The target is the DnaA N-terminal domain-containing protein from Actinomycetota, and the binder is a nanobody.

Target sequence: MDIVAIRSQWVSILDRLERKDHIAWLAFFDARLVSIDRNTLSLDYSDSQKFATSHQFTASRQKHTALLEEAIFEVLGTKLTIAQDS

Starting binder sequence: QVQLQESGGGLVQAGGSLRLSCAASGSISSLIRMGWYRQAPGKQREFVAISAGGKTYYAGSVKGRFTISRDNAKNTVYLQMNSLEPEDTAVYYCNVGNPEASYWGQGTQVTVSA

Every structure described here, and every statement that one version binds better or worse than another, is the output of computation, not of a laboratory measurement.

The first round makes the substitution I32L in the binder, counting residues sequentially along the chain. Ile32 sits in CDR1, the first of the nanobody's three variable loops. The starting design, which is the first incumbent, has no reliably modelled placement on the target, so what Ile32 touches cannot be stated. By the model, the leucine version is about as likely to bind as its parent, and the incumbent stays. Leu32 has no dependable placement either. The two side chains are equally large and equally greasy, differing only in where they branch, which probably explains why so little changes.

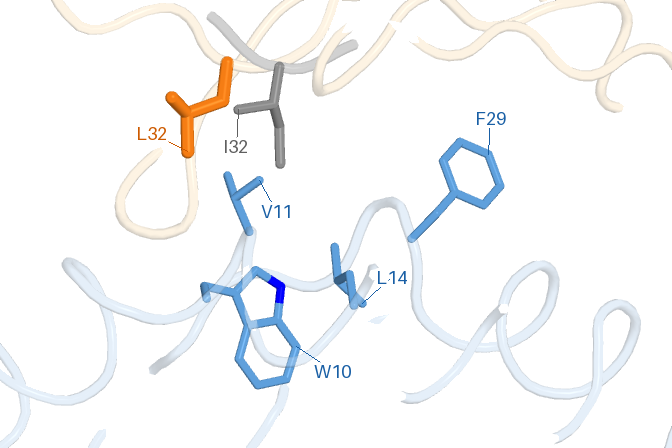
Close-up of I32L, with the old side chain in gray, the new one in orange and the target's Trp10, Val11, Leu14 and Phe29 in blue. Here and below, any dashes link polar atoms that lie close in one sampled model; only those that persist from model to model count as bonds in the text.

The second round turns to CDR3, the third variable loop, with E100Q. This replaces a negatively charged side chain with a neutral one of nearly the same shape. The contacts of Glu100 in the incumbent are again unresolved. The predicted effect is close to nil, and Glu100 is kept. In the new model Gln100 lies against the target's Arg7. A neutral amide can sit comfortably beside a positive charge, which may be why losing the acid costs nothing noticeable here.

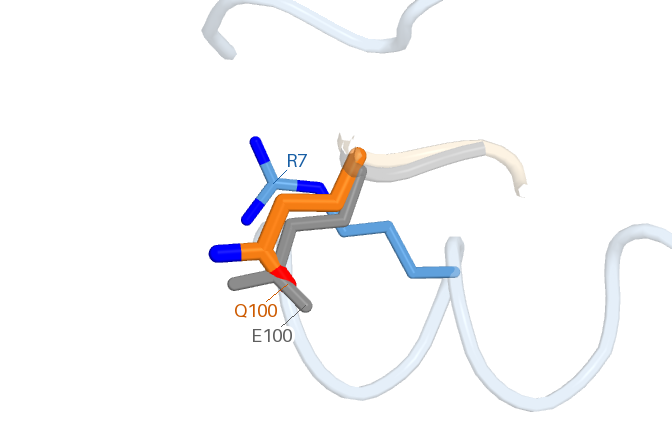
Close-up of E100Q, with the target's Arg7 drawn.

The next round stays at the same place and tries E100R, which reverses the charge instead of removing it. The parent is unchanged, so the old glutamate still has no trustworthy contacts to report. This substitution is expected to reduce affinity, and the incumbent stands. Arg100 has no settled position in the model, so the cause cannot be read from contacts. A likely one is repulsion between the new positive charge and the target's Arg7, a problem that neutral glutamine would not have.

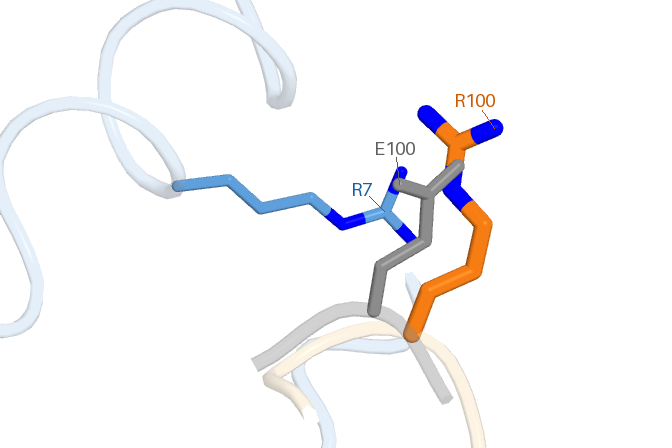
Close-up of E100R, with the target's Arg7 drawn.

Back in CDR1, the fourth round makes R33N, exchanging a long, positively charged side chain for a short, neutral, polar one. Where Arg33 rests in the incumbent is not confidently known. The asparagine version comes out as an equally good predicted binder, no better and no worse, so Arg33 remains. Asn33 is not reliably placed, and the contacts offer no explanation. The result does suggest that the arginine's charge contributes little in this setting.

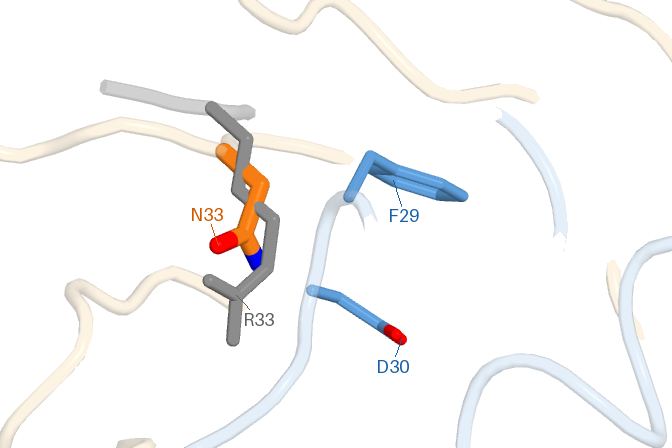
Close-up of R33N, with the target's Phe29 and Asp30 drawn.

In CDR3, the following round introduces N98W, putting the largest natural side chain where a modest polar one was. Asn98 has no dependable contacts in the incumbent. The change is expected to hurt binding, and Asn98 is retained. The model gives Trp98 no confident position, so no particular clash can be named. The sheer size of the indole ring is a plausible culprit, since a short loop may have to shift to make room for it.

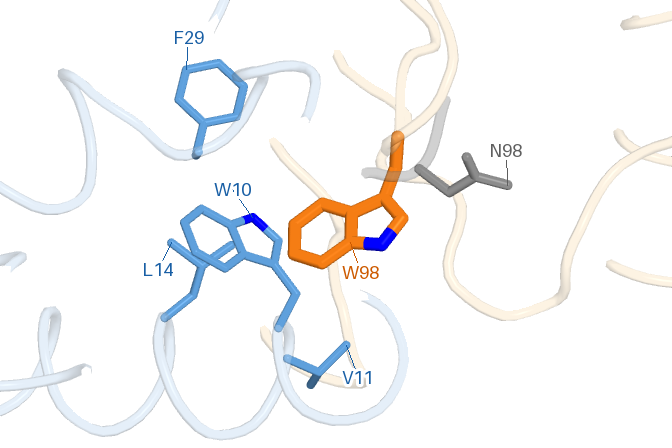
Close-up of N98W, with the target's Trp10, Val11, Leu14 and Phe29 drawn.

The sixth round makes S102R near the end of CDR3, where a tiny polar side chain gives way to a long, charged one. As before, the incumbent's model does not show reliably what Ser102 touches. The arginine version is a poorer predicted binder and is dropped. Arg102 is not confidently placed. The added bulk is the simplest explanation, though the contacts cannot confirm it.

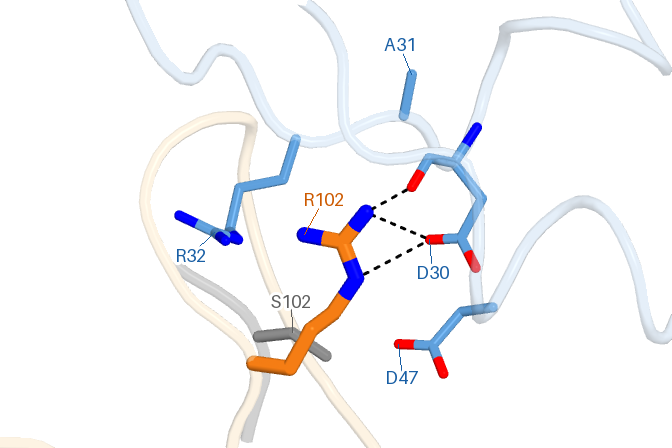
Close-up of S102R, with the target's Asp30, Ala31, Arg32 and Asp47 drawn.

Position 33 in CDR1 comes up again with R33Q, which keeps much of the length and polarity of arginine but removes the charge. The contacts of Arg33 are still undefined in the incumbent. By the model, glutamine leaves the likelihood of binding essentially where it was, and the arginine stays. Gln33 is modelled against the target's Phe29 and Asp30. It is neutral, like asparagine, and both are tolerated without gain, perhaps because a plain polar side chain has little to offer the ring of Phe29.

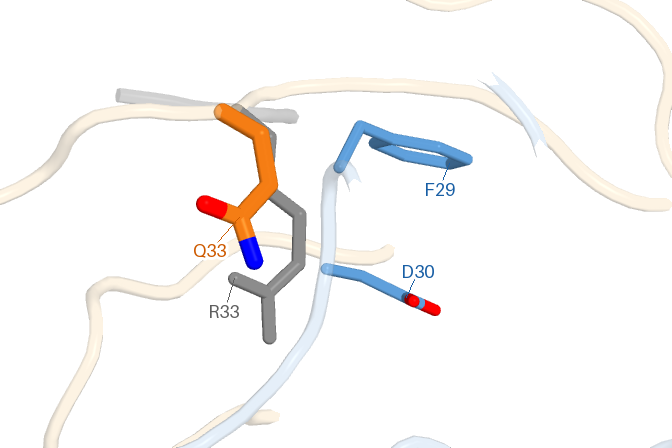
Close-up of R33Q, with the target's Phe29 and Asp30 drawn.

The eighth round tries R33K, which preserves the positive charge in a slimmer side chain. The parent is the same, with no firm contacts known for Arg33. Lysine is less likely to bind, by the model, and is not carried forward. Lys33 has no reliable placement, so the contacts do not say why. One reasonable inference is that a positive charge near the target's Asp30 is not enough by itself, and that lysine lacks the broad, flat end that arginine can lay against a neighbor.

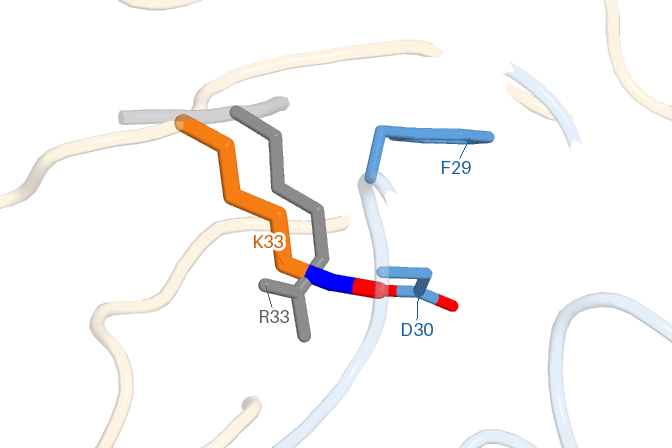
Close-up of R33K, with the target's Phe29 and Asp30 drawn.

Attention moves to CDR2, the second variable loop, with I50V. This trims a single carbon from a greasy side chain and keeps its branched shape. Ile50 has no trustworthy contacts in the incumbent. The predicted effect is positive, and the valine version becomes the new incumbent. Val50 is modelled against the target's Trp25 and Phe29, two aromatic residues that suit a hydrophobic partner. The slightly smaller side chain may simply fit better there, but without a reliable earlier model the two cannot be compared contact by contact.

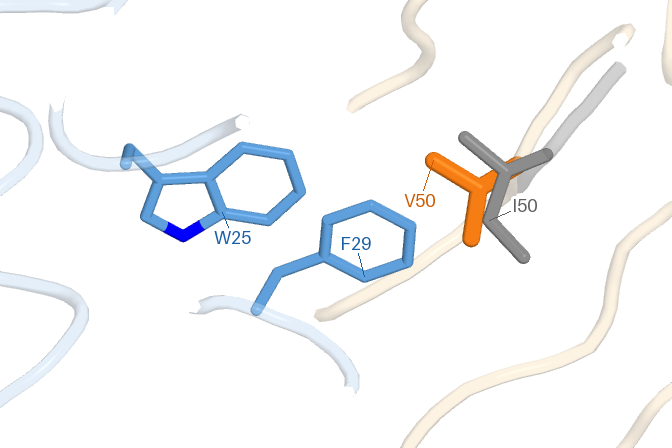
Close-up of I50V, with the target's Trp25 and Phe29 drawn.

With Val50 in place, the tenth round makes N95H at the start of CDR3. Asn95 makes no lasting contact with the target. Histidine is expected to reduce affinity, so Asn95 stays. His95 gains only a marginal contact with the target's Asp47. That does not account for the loss, whose cause may lie within the binder's own loop, where a bulkier ring has to be accommodated.

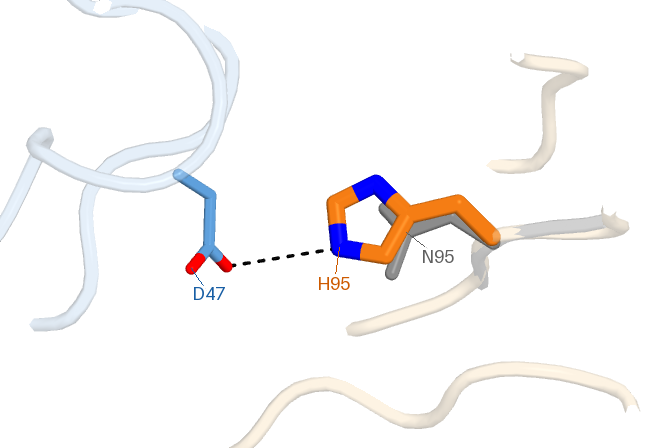
Close-up of N95H, with the target's Asp47 drawn.

The eleventh round returns to CDR2 with G53A, which adds one methyl group. Gly53 has no steady contact with the target. The alanine version is a better predicted binder and takes over as the incumbent, now carrying both I50V and G53A. Ala53 does not touch the target either. What changes is nearby: the backbones of the binder's Arg45 and Phe47, both in the framework, now hydrogen-bond with the backbone of the target's Gln49. Alanine makes a backbone less flexible than glycine does, so a steadier loop is a possible, unproven, reason.

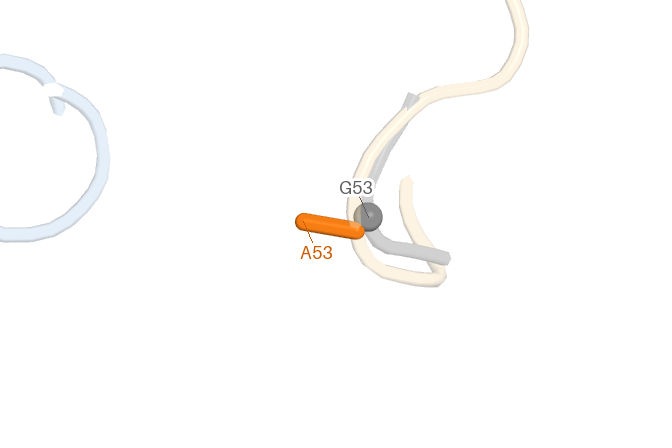
Close-up of G53A, where no target residue is close enough to be drawn.

Next door, A52V enlarges another small CDR2 residue. In the incumbent, Ala52 rests against the target's Trp25. The model sees no real difference in binding, and Ala52 is kept. Val52 makes only light contact with Trp25 and Phe29. Elsewhere, the binder's Gln44 now lies against the target's Gln49, but Phe47 loses its backbone hydrogen bond with Gln49, and Lys55 and Tyr57 lose a salt bridge and a hydrogen bond, respectively, to the target's Glu18. On these contacts alone one might expect a loss, so they do not explain the level result.

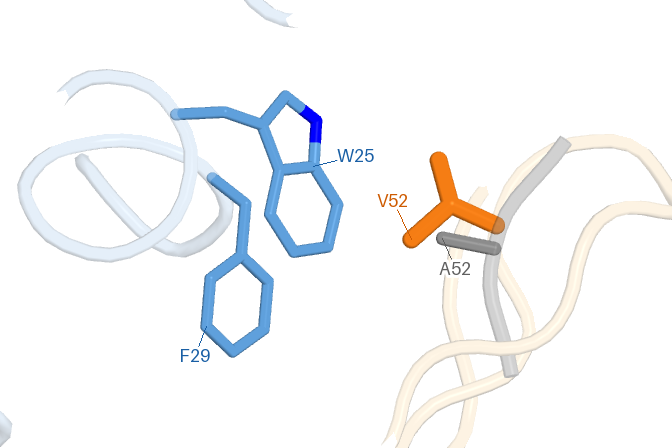
Close-up of A52V, with the target's Trp25 and Phe29 drawn.

The thirteenth round makes P99S in CDR3. Pro99 is well engaged in the incumbent: it lies against the target's Arg7, Trp10 and Leu33, and its backbone hydrogen-bonds with that of Leu33. Serine is expected to weaken binding, and the proline stays. Ser99 keeps the backbone bond and the contact with Trp10 but no longer packs against Arg7 or Leu33. Other changes pull both ways. The binder's Glu100 gains a salt bridge with Arg7 and Ser102 a hydrogen bond to Asp47, while Arg33 comes close to the like-charged Arg32 of the target, Tyr37 loses a hydrogen bond to Asp30, and Arg45 and Phe47 lose their backbone bonds with Gln49. The smaller, polar side chain probably gives up useful nonpolar contact.

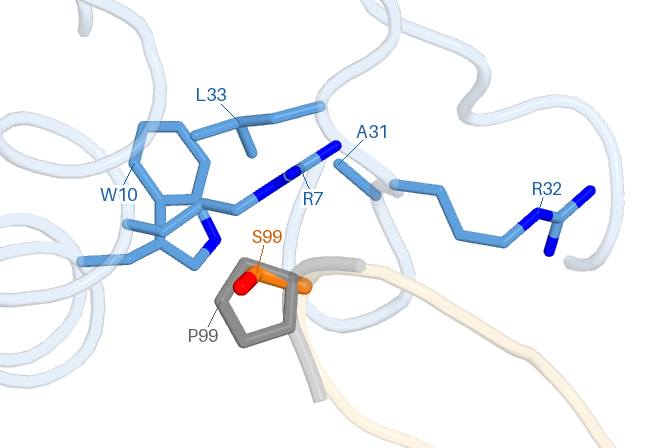
Close-up of P99S, with the target's Arg7, Trp10, Ala31, Arg32 and Leu33 drawn.

The same proline is then replaced by a larger greasy residue, P99L. The parent is unchanged, so Pro99 starts with the same packing and the same backbone bond. The predicted effect is strongly negative, and the incumbent holds. Leu99 has no confident placement at all. Because leucine is hydrophobic, greasiness alone evidently does not satisfy this position. Proline's rigid ring, which neither serine nor leucine has, may be what holds the loop in a suitable shape.

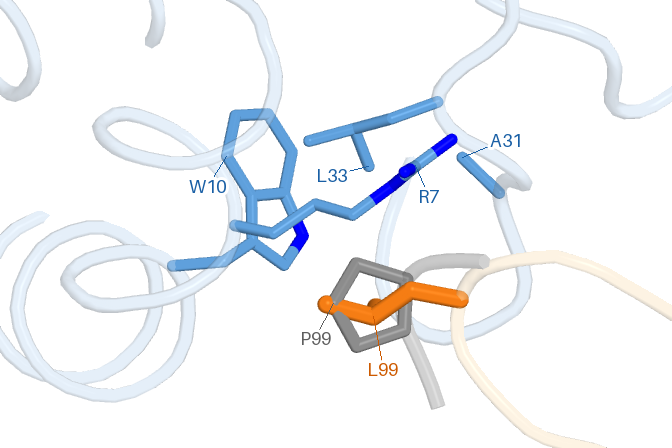
Close-up of P99L, with the target's Arg7, Trp10, Ala31 and Leu33 drawn.

Round fifteen makes S102L. In the incumbent, Ser102 has only slight contact with the target's Arg32 and Asp47. Leucine is far less likely to bind, by the model, and is rejected. The model no longer places the residue reliably. Extra size is again a likely problem, perhaps made worse by setting a greasy side chain beside two charged ones.

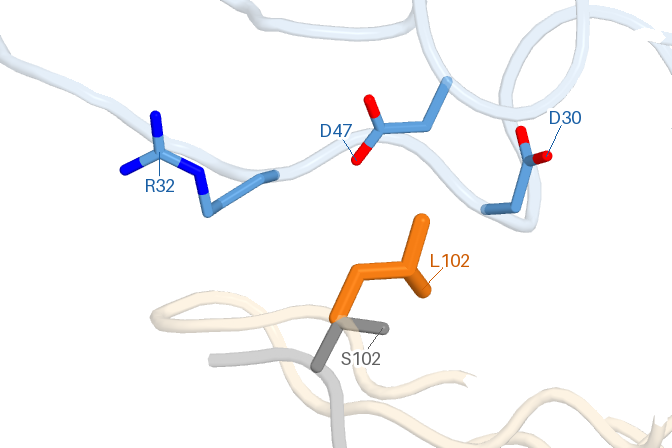
Close-up of S102L, with the target's Asp30, Arg32 and Asp47 drawn.

S102N follows, a gentler change that keeps the position polar and uncharged. Ser102 begins from the same light contact with Arg32 and Asp47. Even so, a large drop in affinity is expected, and serine remains. Asn102 has no dependable placement. Since polarity is preserved, a greasy surface cannot be the whole problem here. Limited room around a very small side chain fits better.

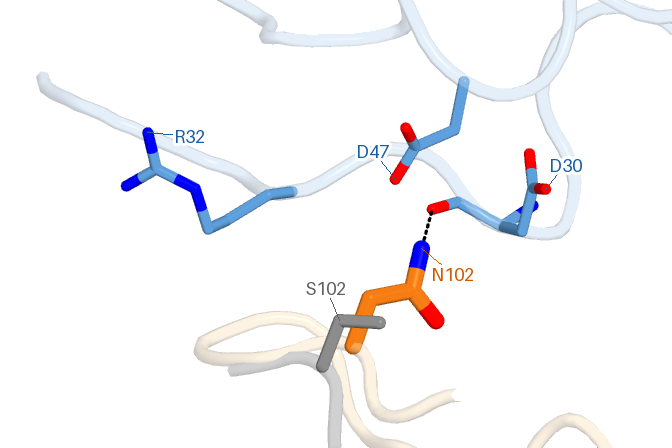
Close-up of S102N, with the target's Asp30, Arg32 and Asp47 drawn.

Round seventeen revisits CDR1 with R33Y, exchanging a charged side chain for an aromatic one. In the present incumbent, Arg33 lies against the target's Phe29 and Asp30, and its side chain hydrogen-bonds to the backbone of Asp30. Tyrosine is expected to enhance affinity, and it joins I50V and G53A in the new incumbent. Tyr33 still packs against Phe29 and Asp30, without the hydrogen bond. Around it, the binder's Glu100 gains a salt bridge with Arg7, and Tyr37 shifts its packing from Ser48 to Gln49, while Arg45 loses its backbone bond with Gln49 and Lys55 its salt bridge with Glu18. An aromatic ring facing Phe29 is a likely source of the gain, and one that asparagine, glutamine and lysine could not supply.

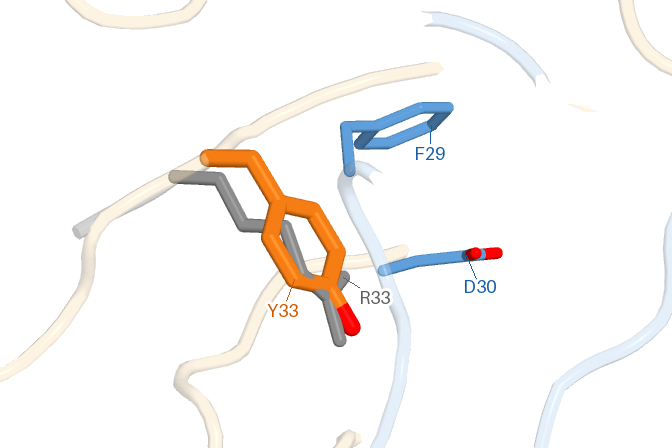
Close-up of R33Y, with the target's Phe29 and Asp30 drawn.

The best design overall is therefore the starting nanobody with R33Y/I50V/G53A. It is a far better predicted binder than the start, and its modelled interface is moderately confident.

Final binder sequence: QVQLQESGGGLVQAGGSLRLSCAASGSISSLIYMGWYRQAPGKQREFVAVSAAGKTYYAGSVKGRFTISRDNAKNTVYLQMNSLEPEDTAVYYCNVGNPEASYWGQGTQVTVSA

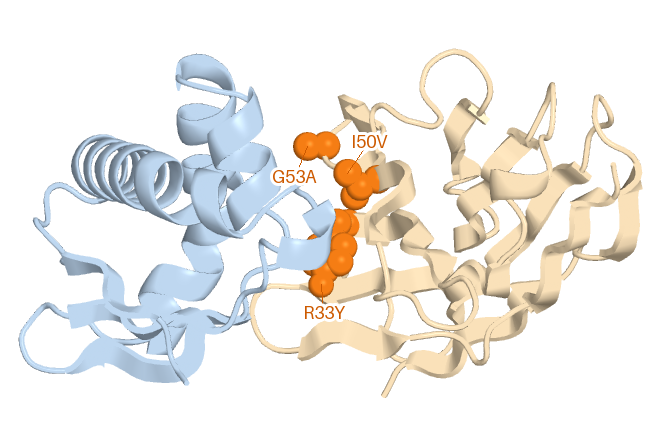
The whole final complex, with the target in pale blue, the binder in pale orange and the side chains that differ from the start as orange spheres.

What this target wants, as far as the predictions go, is a mostly hydrophobic and aromatic surface with a few well-placed polar contacts. Around the target's Trp25 and Phe29, they favor a compact greasy residue at position 50, with valine preferred to isoleucine, and a small one at 52, where enlarging alanine brings no gain. Position 53 favors alanine over glycine without touching the target, a reminder that a loop can matter through its shape. At 33, an aromatic side chain facing Phe29 and Asp30 is favored. Small neutral polar residues merely matched arginine there and lysine did worse, though those three were tried in the starting design, before the CDR2 changes.

In CDR3, Pro99 is the residue to protect. It packs against Arg7, Trp10 and Leu33, and neither a small polar nor a larger greasy replacement is tolerated. Position 100, beside Arg7, accepts glutamate or glutamine but not a positive charge; the final model shows glutamate in a salt bridge there. Ser102 should stay small, since arginine, leucine and asparagine are all predicted to hurt. Bulky rings at 95 and 98 are also best avoided, although the contacts do not show why.

Other positions carry contacts in the final model without having been put to a useful test. Ile32 packs against Val11, and leucine does about as well. Phe47 lies against Leu26, Phe29 and Lys50 and shares a backbone hydrogen bond with Gln49, Tyr57 packs against His22 and Trp25, Tyr37 reaches Asp30 and Gln49, and Lys55 sits by Glu18. None of these last four was varied, so keeping them is a sensible default, not a demonstrated need.